Q: The target is an HPt domain-containing protein from an unclassified Arthrobacter.

Target sequence: MPLVDPVVLQDLEDELGQPDLVTNFAKDYVRLWEQRERRLIASLANQDRAAALDAVISLKVSSTMVGALRLAGLAQALESAVRRGDLGGGFFPELISAHGWATVNELRAQYLQHRG

Starting nanobody, numbered sequentially along its chain: QVQLVESGGGLVQAGGSLRLSCAASGRTLSTYAMGWFRQAQGKEREFVATISRSGGSTYYTNSVKGRFTISRDDATNTVYLQMNSLKPEDTAIYYCAATTDSMELIVLLERGYDYWGQGTQVTVSS

Modelled complex:
């Protein structure tokens, strides 16, 4: 099963009628991934609950919209842990990091390769 | 985390003006892009306007361009929607919403927003 569900981005293109908007969204998702990863890790390391919630919610929303549903699910699980006060996050930050890089690679190879 | 409360709704005659306010508490608005959405009776909630975290970028749905203006005042932690030249089709419950994401596509869509106010009714009589 792919990490990125191609139907999600295709449905967005059909809904908006502007494929360039969706292509740019996917490019931005790829470009900003490392920054999102750093933001999340730093907020947990600093035990900053509010920043951690903002970071993980942002990850969940953007991942859902790009079709990275497994990554969105990991973000949801980490969000629940942060709301309970578990700012160590267990193994979720490592899983999110690994799945995020794999997701970015798949987006680049499968969706963006022929779109500029 | 952030709590949003809209005010300024009411009954106005067509051609009139209203200014909606969205007061935020719990966190400063400077970390959020802000949006206004509206829902007419029996319809889906729809995007009206968005303003970036810095206030430098605004976007409007086509039916309100030139008539509505979104603005923010981070010093008073408030977002505004100035509505001029109101029409009966502008009648709706207006909702303020916030997101920590700044990607262009996310701020245009209802599902991109995580925090919502309770809404304020705007009724435009003909």
């Amino acid at each position: 099963m792919p990490l990125v569900d191609p139907v999600v981005l295709q449905d967005l293109e059909d809904e908006l009628g502007q494929p360039d908007l969706v292509t740019n969204f996917a490019k931005d998702y790829v470009r900003l991934w490392e920054q999102r990863e750093r933001r999340l890790i730093a907020s947990l390391a600093n035990q900053d609950r509010a920043a951690a919630l903002d970071a993980v919610i942002s990850l969940k929303v953007s991942s859902t919209m790009v079709g990275a549903l497994r990554l969105a699910g990991l973000a949801q699980a980490l969000e629940s842990a942060v709301r309970r006060g578990d700012l160590g996050g267990g193994f979720f930050p490592e899983l999110i990091s690994a799945h995020g890089w794999a997701t970015v690679n798949e987006l680049r190879a499968q969706y963006l390769q022929h779109r500029g | 985390q952030v709590q949003l409360v809209e005010s300024g709704g009411g009954l106005v005659q067509a051609g009139g003006s209203l200014r909606l306010s969205c007061a935020a508490s719990g966190r400063t608005l400077s970390t959020y892009a802000m949006g206004w959405f509206r829902q007419a009776q029996g319809k889906e909630r729809e995007f009206v306007a968005t303003i970036s975290r810095s206030g430098g970028s605004t976007y409007y749905t086509n039916s309100v361009k030139g008539r509505f203006t979104i603005s923010r005042d981070d010093a008073t932690n408030t977002v505004y929607l100035q509505m001029n030249s109101l029409k009966p089709e502008d009648t709706a419950i207006y909702y303020c919403a916030a997101t920590t994401d700044s990607m262009e596509l996310i701020v245009l869509l209802e599902r991109g927003y995580d925090y919502w106010g309770q809404g304020t009714q705007v009724t435009v009589s003909s």

All the structures and binding effects discussed here come from prediction rather than measurement.

What happens when the binder takes Thr31→Ile in CDR1 and Thr100→Phe in CDR3?

A: Thr31 has no steady contact, while Thr100 rests against the target's Asp54. The design ranks better and becomes the running best. Phe100 spreads over the target's Arg39, Asp54, Ala55 and Ser58, and Ile31 grazes Asp54. The binder's Tyr32 also gains contact with Asp54, while its Gln1 leaves the target's Ala50. Neither replacement can be credited alone.

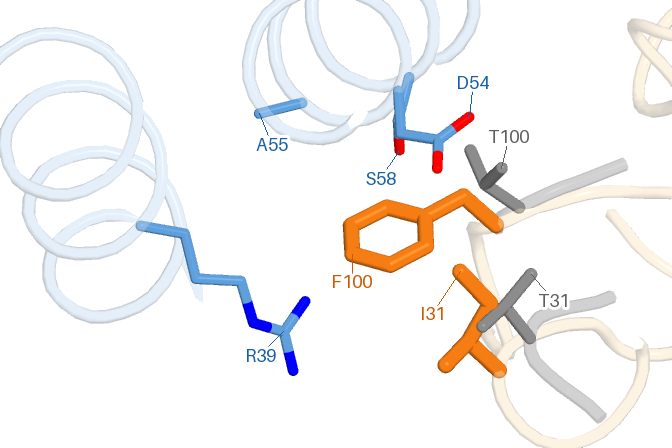
Thr100→Phe and Thr31→Ile near target Arg39, Asp54, Ala55 and Ser58, with old side chains gray, new ones orange and target residues blue. Dashes in these pictures mark polar contacts in a single prediction; the description keeps to bonds found in a majority of the models.

Q: What about Phe100→Lys with Leu109→Asn, both in CDR3?

A: Phe100 covers the patch around the target's Arg39, and Leu109 brushes the target's Leu12, Leu16 and Met65. The pair is predicted to be very damaging, with no reliable binding pose. Lysine might be repelled by Arg39, while asparagine removes a greasy contact.

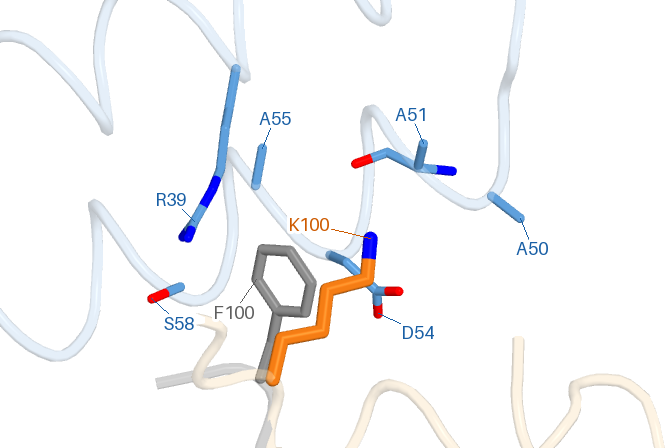
Phe100→Lys laid onto the earlier pose, near target Arg39, Asp54 and Ser58.

Q: And Leu109→Asn alone?

A: Leu109 lies at the edge of that hydrophobic trio, and the design ranks worse than the running best. Asn109 only skims the target's Met65, which the binder's Ile106 stops touching. A polar amide probably suits this surface poorly. The loss is smaller than the pair's, suggesting that Lys100 adds harm of its own.

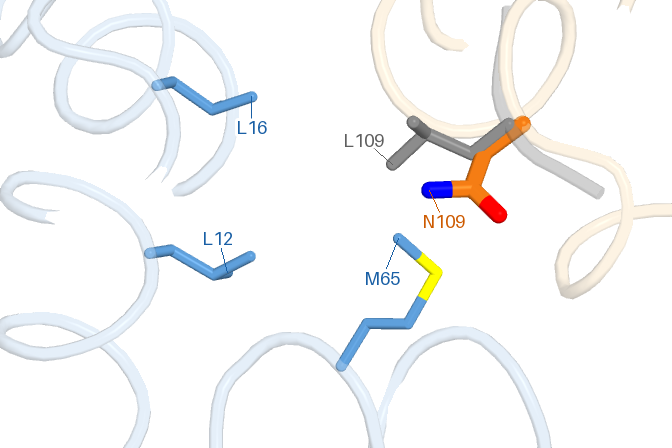
Leu109→Asn beside target Leu12, Leu16 and Met65.

Q: How does Arg111→Gln in CDR3 fare?

A: Arg111 forms a salt bridge with the target's Glu15. The design is inferior by the score. Gln111 settles against the target's Met65, and the binder's Leu105 loses the target's Leu16. A neutral amide cannot supply the charge pairing, which likely explains the drop.

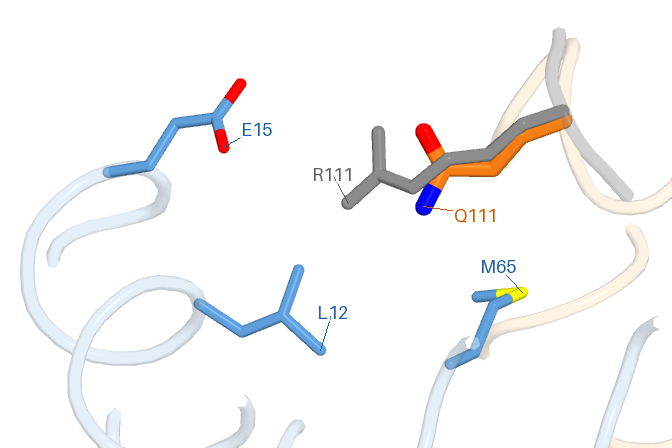
Arg111→Gln near target Leu12, Glu15 and Met65.

Q: What does Leu109→Lys do?

A: It replaces the leucine's light contacts with the target's Leu12, Leu16 and Met65, and the design is expected to be a much weaker binder. Yet Lys109 forms a salt bridge with the target's Glu15, and both it and the binder's Arg111 lie against Met65. These gains do not explain the loss; perhaps a charge is costly beside the hydrophobic patch.

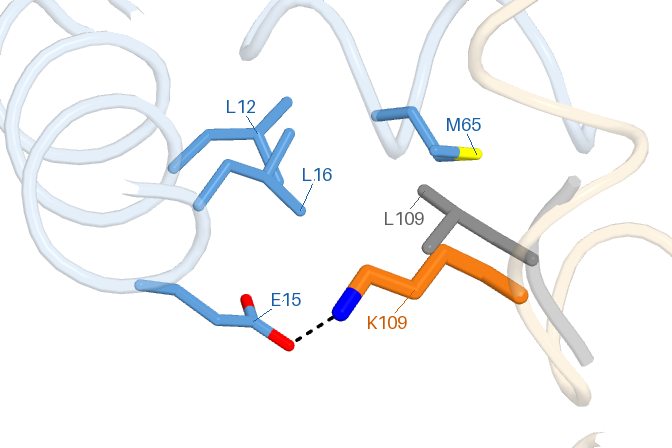
Lys in place of Leu109, among target Leu12, Glu15, Leu16 and Met65.

Q: Suppose CDR3 takes Leu105→Phe and Gly112→Met?

A: Leu105 nestles among the target's Leu12, Leu16, Leu21 and Phe25, and Gly112 just reaches the target's Val61 and Met65. The design ranks far worse, and its placement becomes uncertain. Both replacements add bulk, so either could crowd the interface.

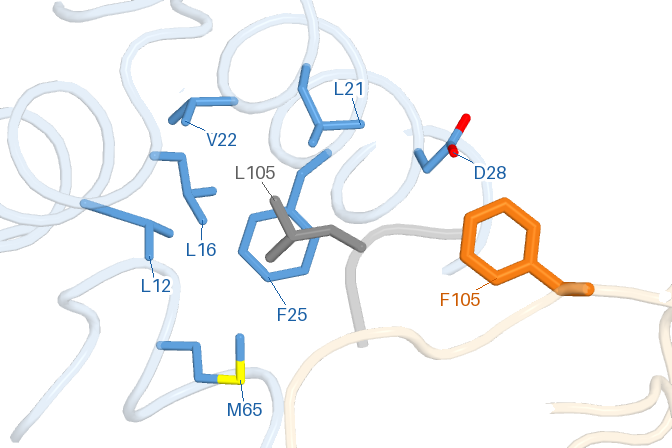
Leu105→Phe laid onto the earlier pose, among target Leu12, Leu16, Leu21 and Phe25.

Q: What about Arg111→Ser?

A: This removes the arginine that pairs with the target's Glu15, and is predicted to be very harmful. No dependable pose emerges. Serine lacks both the charge and the reach, which may be why it fares worse than glutamine.

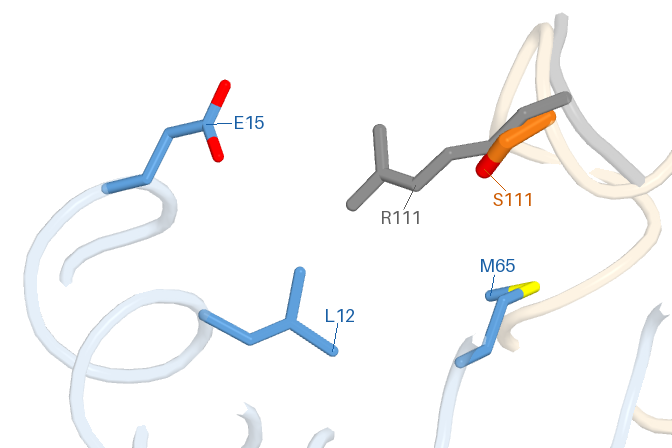
Arg111→Ser near target Leu12, Glu15 and Met65.

Q: And Gly112→Gln?

A: Gly112 sits lightly against the target's Val61 and Met65. The design is far inferior by the score and has no convincing pose. There may be no room for a large side chain, or the loop may need a backbone shape that glycine allows.

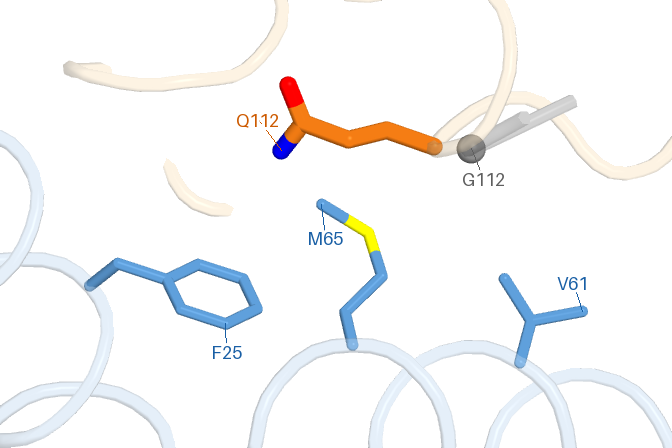
Gly112→Gln beside target Phe25, Val61 and Met65.

Q: How do Asp101→Tyr and Ile106→Leu in CDR3 fare together?

A: Asp101 makes a salt bridge with the target's Arg36 and a hydrogen bond to its Ser58. Ile106 rests on the target's Phe25, Ser62 and Met65. The design ranks much worse and cannot be placed reliably. Losing the aspartate's charge is a plausible cause, though leucine's different branching could contribute.

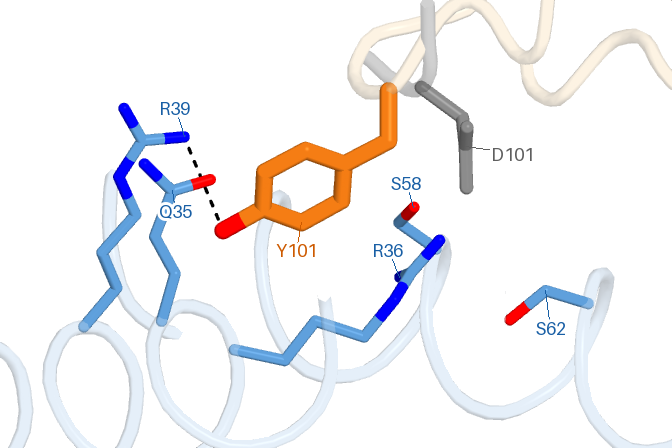
Asp101→Tyr near target Arg36, Arg39, Ser58 and Ser62.

Q: What does Asp101→Phe do by itself?

A: It takes away the carboxylate that engages the target's Arg36 and Ser58. The design is expected to be a far weaker binder, again without a trustworthy pose. Phenylalanine can make neither bond, and changing this position alone is enough for a large predicted loss.

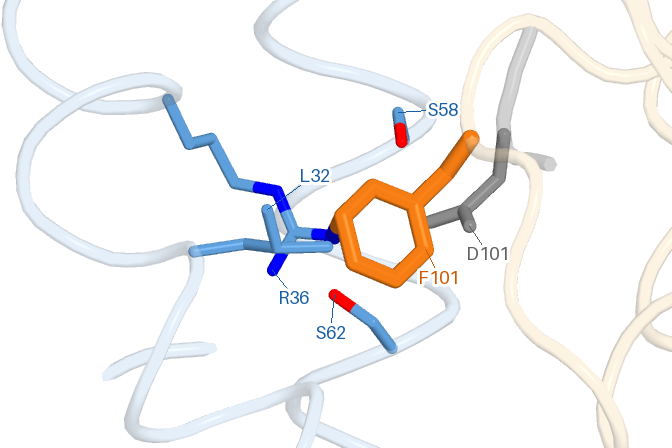
Asp101→Phe among target Leu32, Arg36, Ser58 and Ser62.

Q: What about Tyr32→Trp in CDR1?

A: Tyr32 leans on the target's Asp54 and hydrogen-bonds to it. The replacement is predicted to be damaging. Trp32 holds no steady contact, the binder's Tyr115 loses its own hydrogen bond to Asp54, and Phe100 slips off the target's Ala55 and Ser58. The larger ring, lacking a hydroxyl, seems to unsettle the whole cluster.

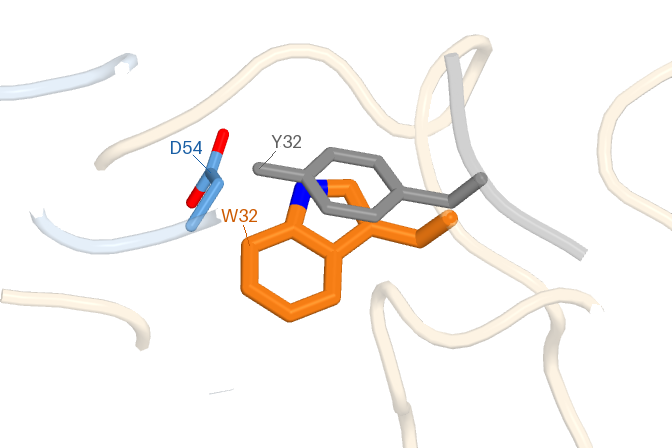
Tyr32→Trp next to target Asp54.

Q: And Phe100→Ala?

A: Phe100 spans the target's Arg39, Asp54, Ala55 and Ser58. The design is superior by the score, so Ala100 enters the running best. Of those four residues, alanine packs against only Asp54, and the binder's Met103 loses the target's Leu32. The contacts do not explain the gain, but the aromatic ring appears unnecessary.

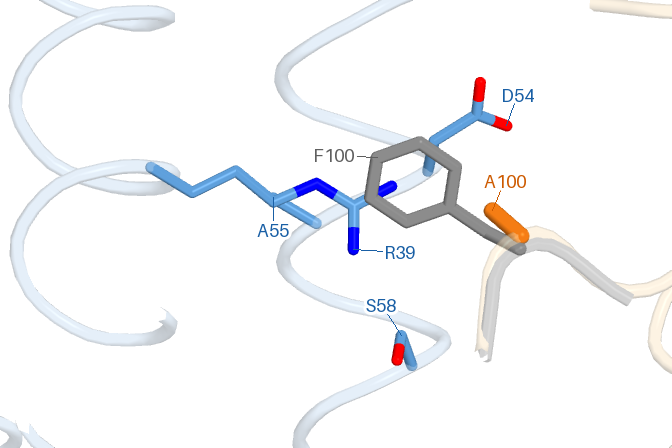
Phe100→Ala near target Arg39, Asp54, Ala55 and Ser58.

Q: What happens with Asp114→Ser in CDR3?

A: Asp114 lies against the target's Ile57. The replacement is predicted to be helpful and is carried forward. Ser114 makes only faint contact with the target's Ile57 and Val61. Removing a charge from beside these nonpolar residues may lower the cost of shedding water.

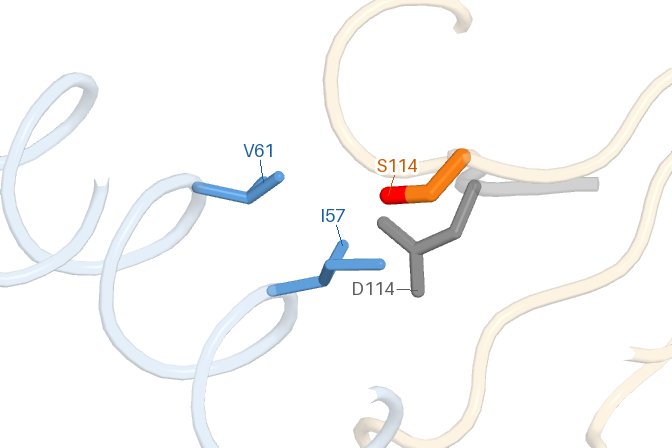
Asp114→Ser beside target Ile57 and Val61.

Q: How about Arg27→Tyr in CDR1 with Arg111→Ile?

A: Arg27 touches the target's Ala50 and forms a salt bridge with its Asp54. Arg111 pairs with the target's Glu15 and lies along its Met65. The design ranks far worse than the running best. Tyr27 keeps Ala50 and Ile111 keeps Met65, but both salt bridges vanish. That is the likely cause, although Arg27's share cannot be separated.

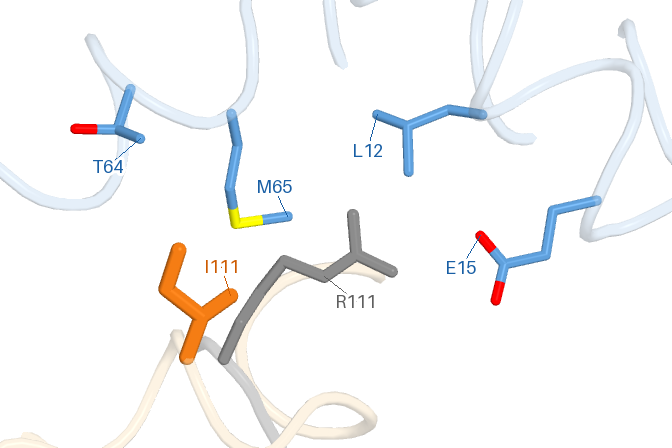
Arg111→Ile near target Leu12, Glu15, Thr64 and Met65.

Q: What does Leu109→Pro do?

A: Leu109 still grazes the target's Leu12, Leu16 and Met65. Proline is predicted to be very harmful. It sits against Met65, but the binder's Leu105 loses Leu16 and its Ile106 loses the target's Phe25. Proline probably distorts the backbone that positions these neighbors, so being nonpolar is not enough here.

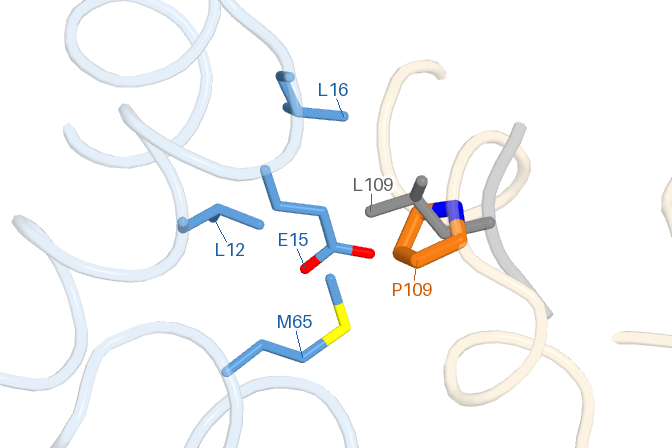
Leu109→Pro among target Leu12, Glu15, Leu16 and Met65.

Q: And Asp101→Lys with Tyr115→Lys, both in CDR3?

A: Asp101 bonds to the target's Arg36 and Ser58, while Tyr115 hydrogen-bonds to the target's Asp54 and rests on its Ile57. The design is much inferior by the score, with no clear pose. Lys101 would put a positive charge near Arg36, a likely repulsion. The effect of Lys115 alone is unknown.

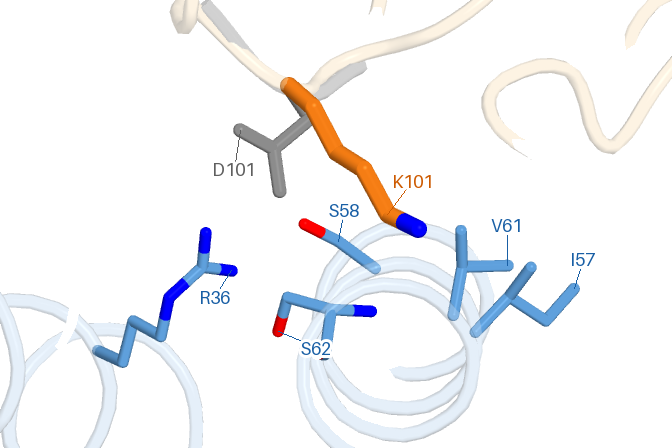
Asp101→Lys laid onto the earlier pose, near target Arg36, Ser58 and Ser62.

Q: What about Ile31→Val in CDR1 with Glu104→Leu in CDR3?

A: Ile31 brushes the target's Asp54, and Glu104 has no lasting contact. The pair is predicted to be advantageous, and both replacements join the running best. Val31 keeps the light touch on Asp54, while Leu104 just reaches the target's Leu21. Trading a charge for leucine near the hydrophobic patch may help, but neither replacement is isolated.

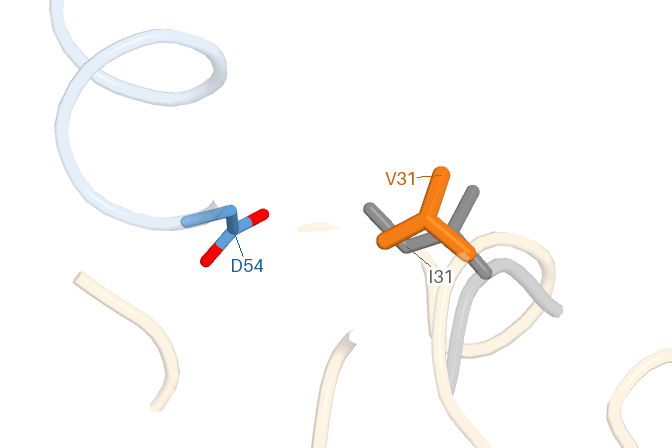
Ile31→Val next to target Asp54.

Q: How does Gly112→His fare?

A: Gly112 remains in slight contact with the target's Val61 and Met65. The design is expected to be a much weaker binder and finds no reliable pose. As with glutamine, crowding or lost backbone freedom is a reasonable guess.

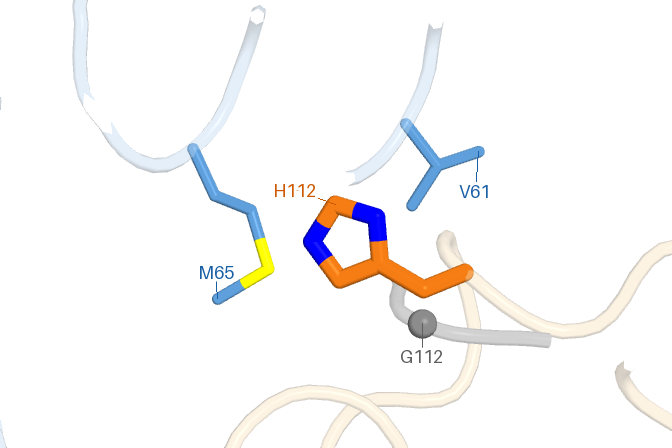
Gly112→His beside target Val61 and Met65.

Q: Which design is best overall?

A: It carries Thr31→Val, Thr100→Ala, Glu104→Leu and Asp114→Ser. It ranks far better than the starting nanobody, and its interface is predicted with confidence.

Final sequence: QVQLVESGGGLVQAGGSLRLSCAASGRTLSVYAMGWFRQAQGKEREFVATISRSGGSTYYTNSVKGRFTISRDDATNTVYLQMNSLKPEDTAIYYCAATADSMLLIVLLERGYSYWGQGTQVTVSS

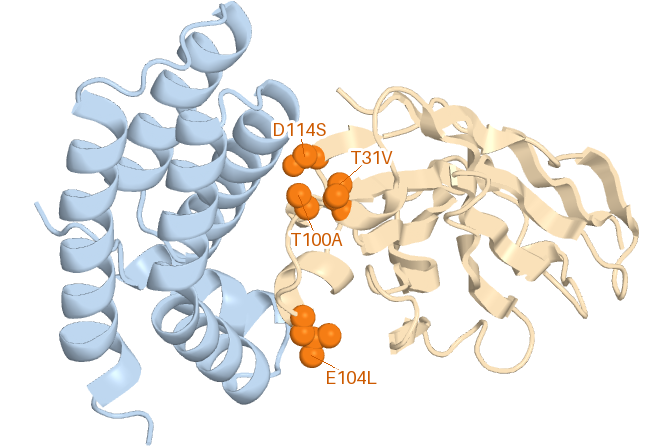
The whole final complex, with the target pale blue, the binder pale orange and the side chains that differ from the start as orange spheres.

Q: What does this target want from a binder?

A: The predictions favor a hydrophobic CDR3 center flanked by matched charges. The binder's Met103, Leu105 and Ile106 cover the helical face around the target's Phe25, although none is varied alone. Leucine is preferred at binder position 109, along the edge of that face.

Around this center, the predictions favor the binder's acidic Asp101 facing the target's Arg36 and Ser58, and its long, basic Arg111 facing the target's Glu15. The target's Asp54 takes a salt bridge from Arg27 and hydrogen bonds from Tyr32 and Tyr115. Small residues suit binder positions 100 and 114, and 112 is best left as glycine. Val31 and Leu104 are favored as a pair.

The predictions argue against breaking the salt bridges, adding bulk at binder positions 32 or 112, and placing a polar residue or proline at 109. Extra contacts alone are a poor guide, since Lys109 gains a salt bridge and ranks far worse, while Ala100 gives up packing and ranks better.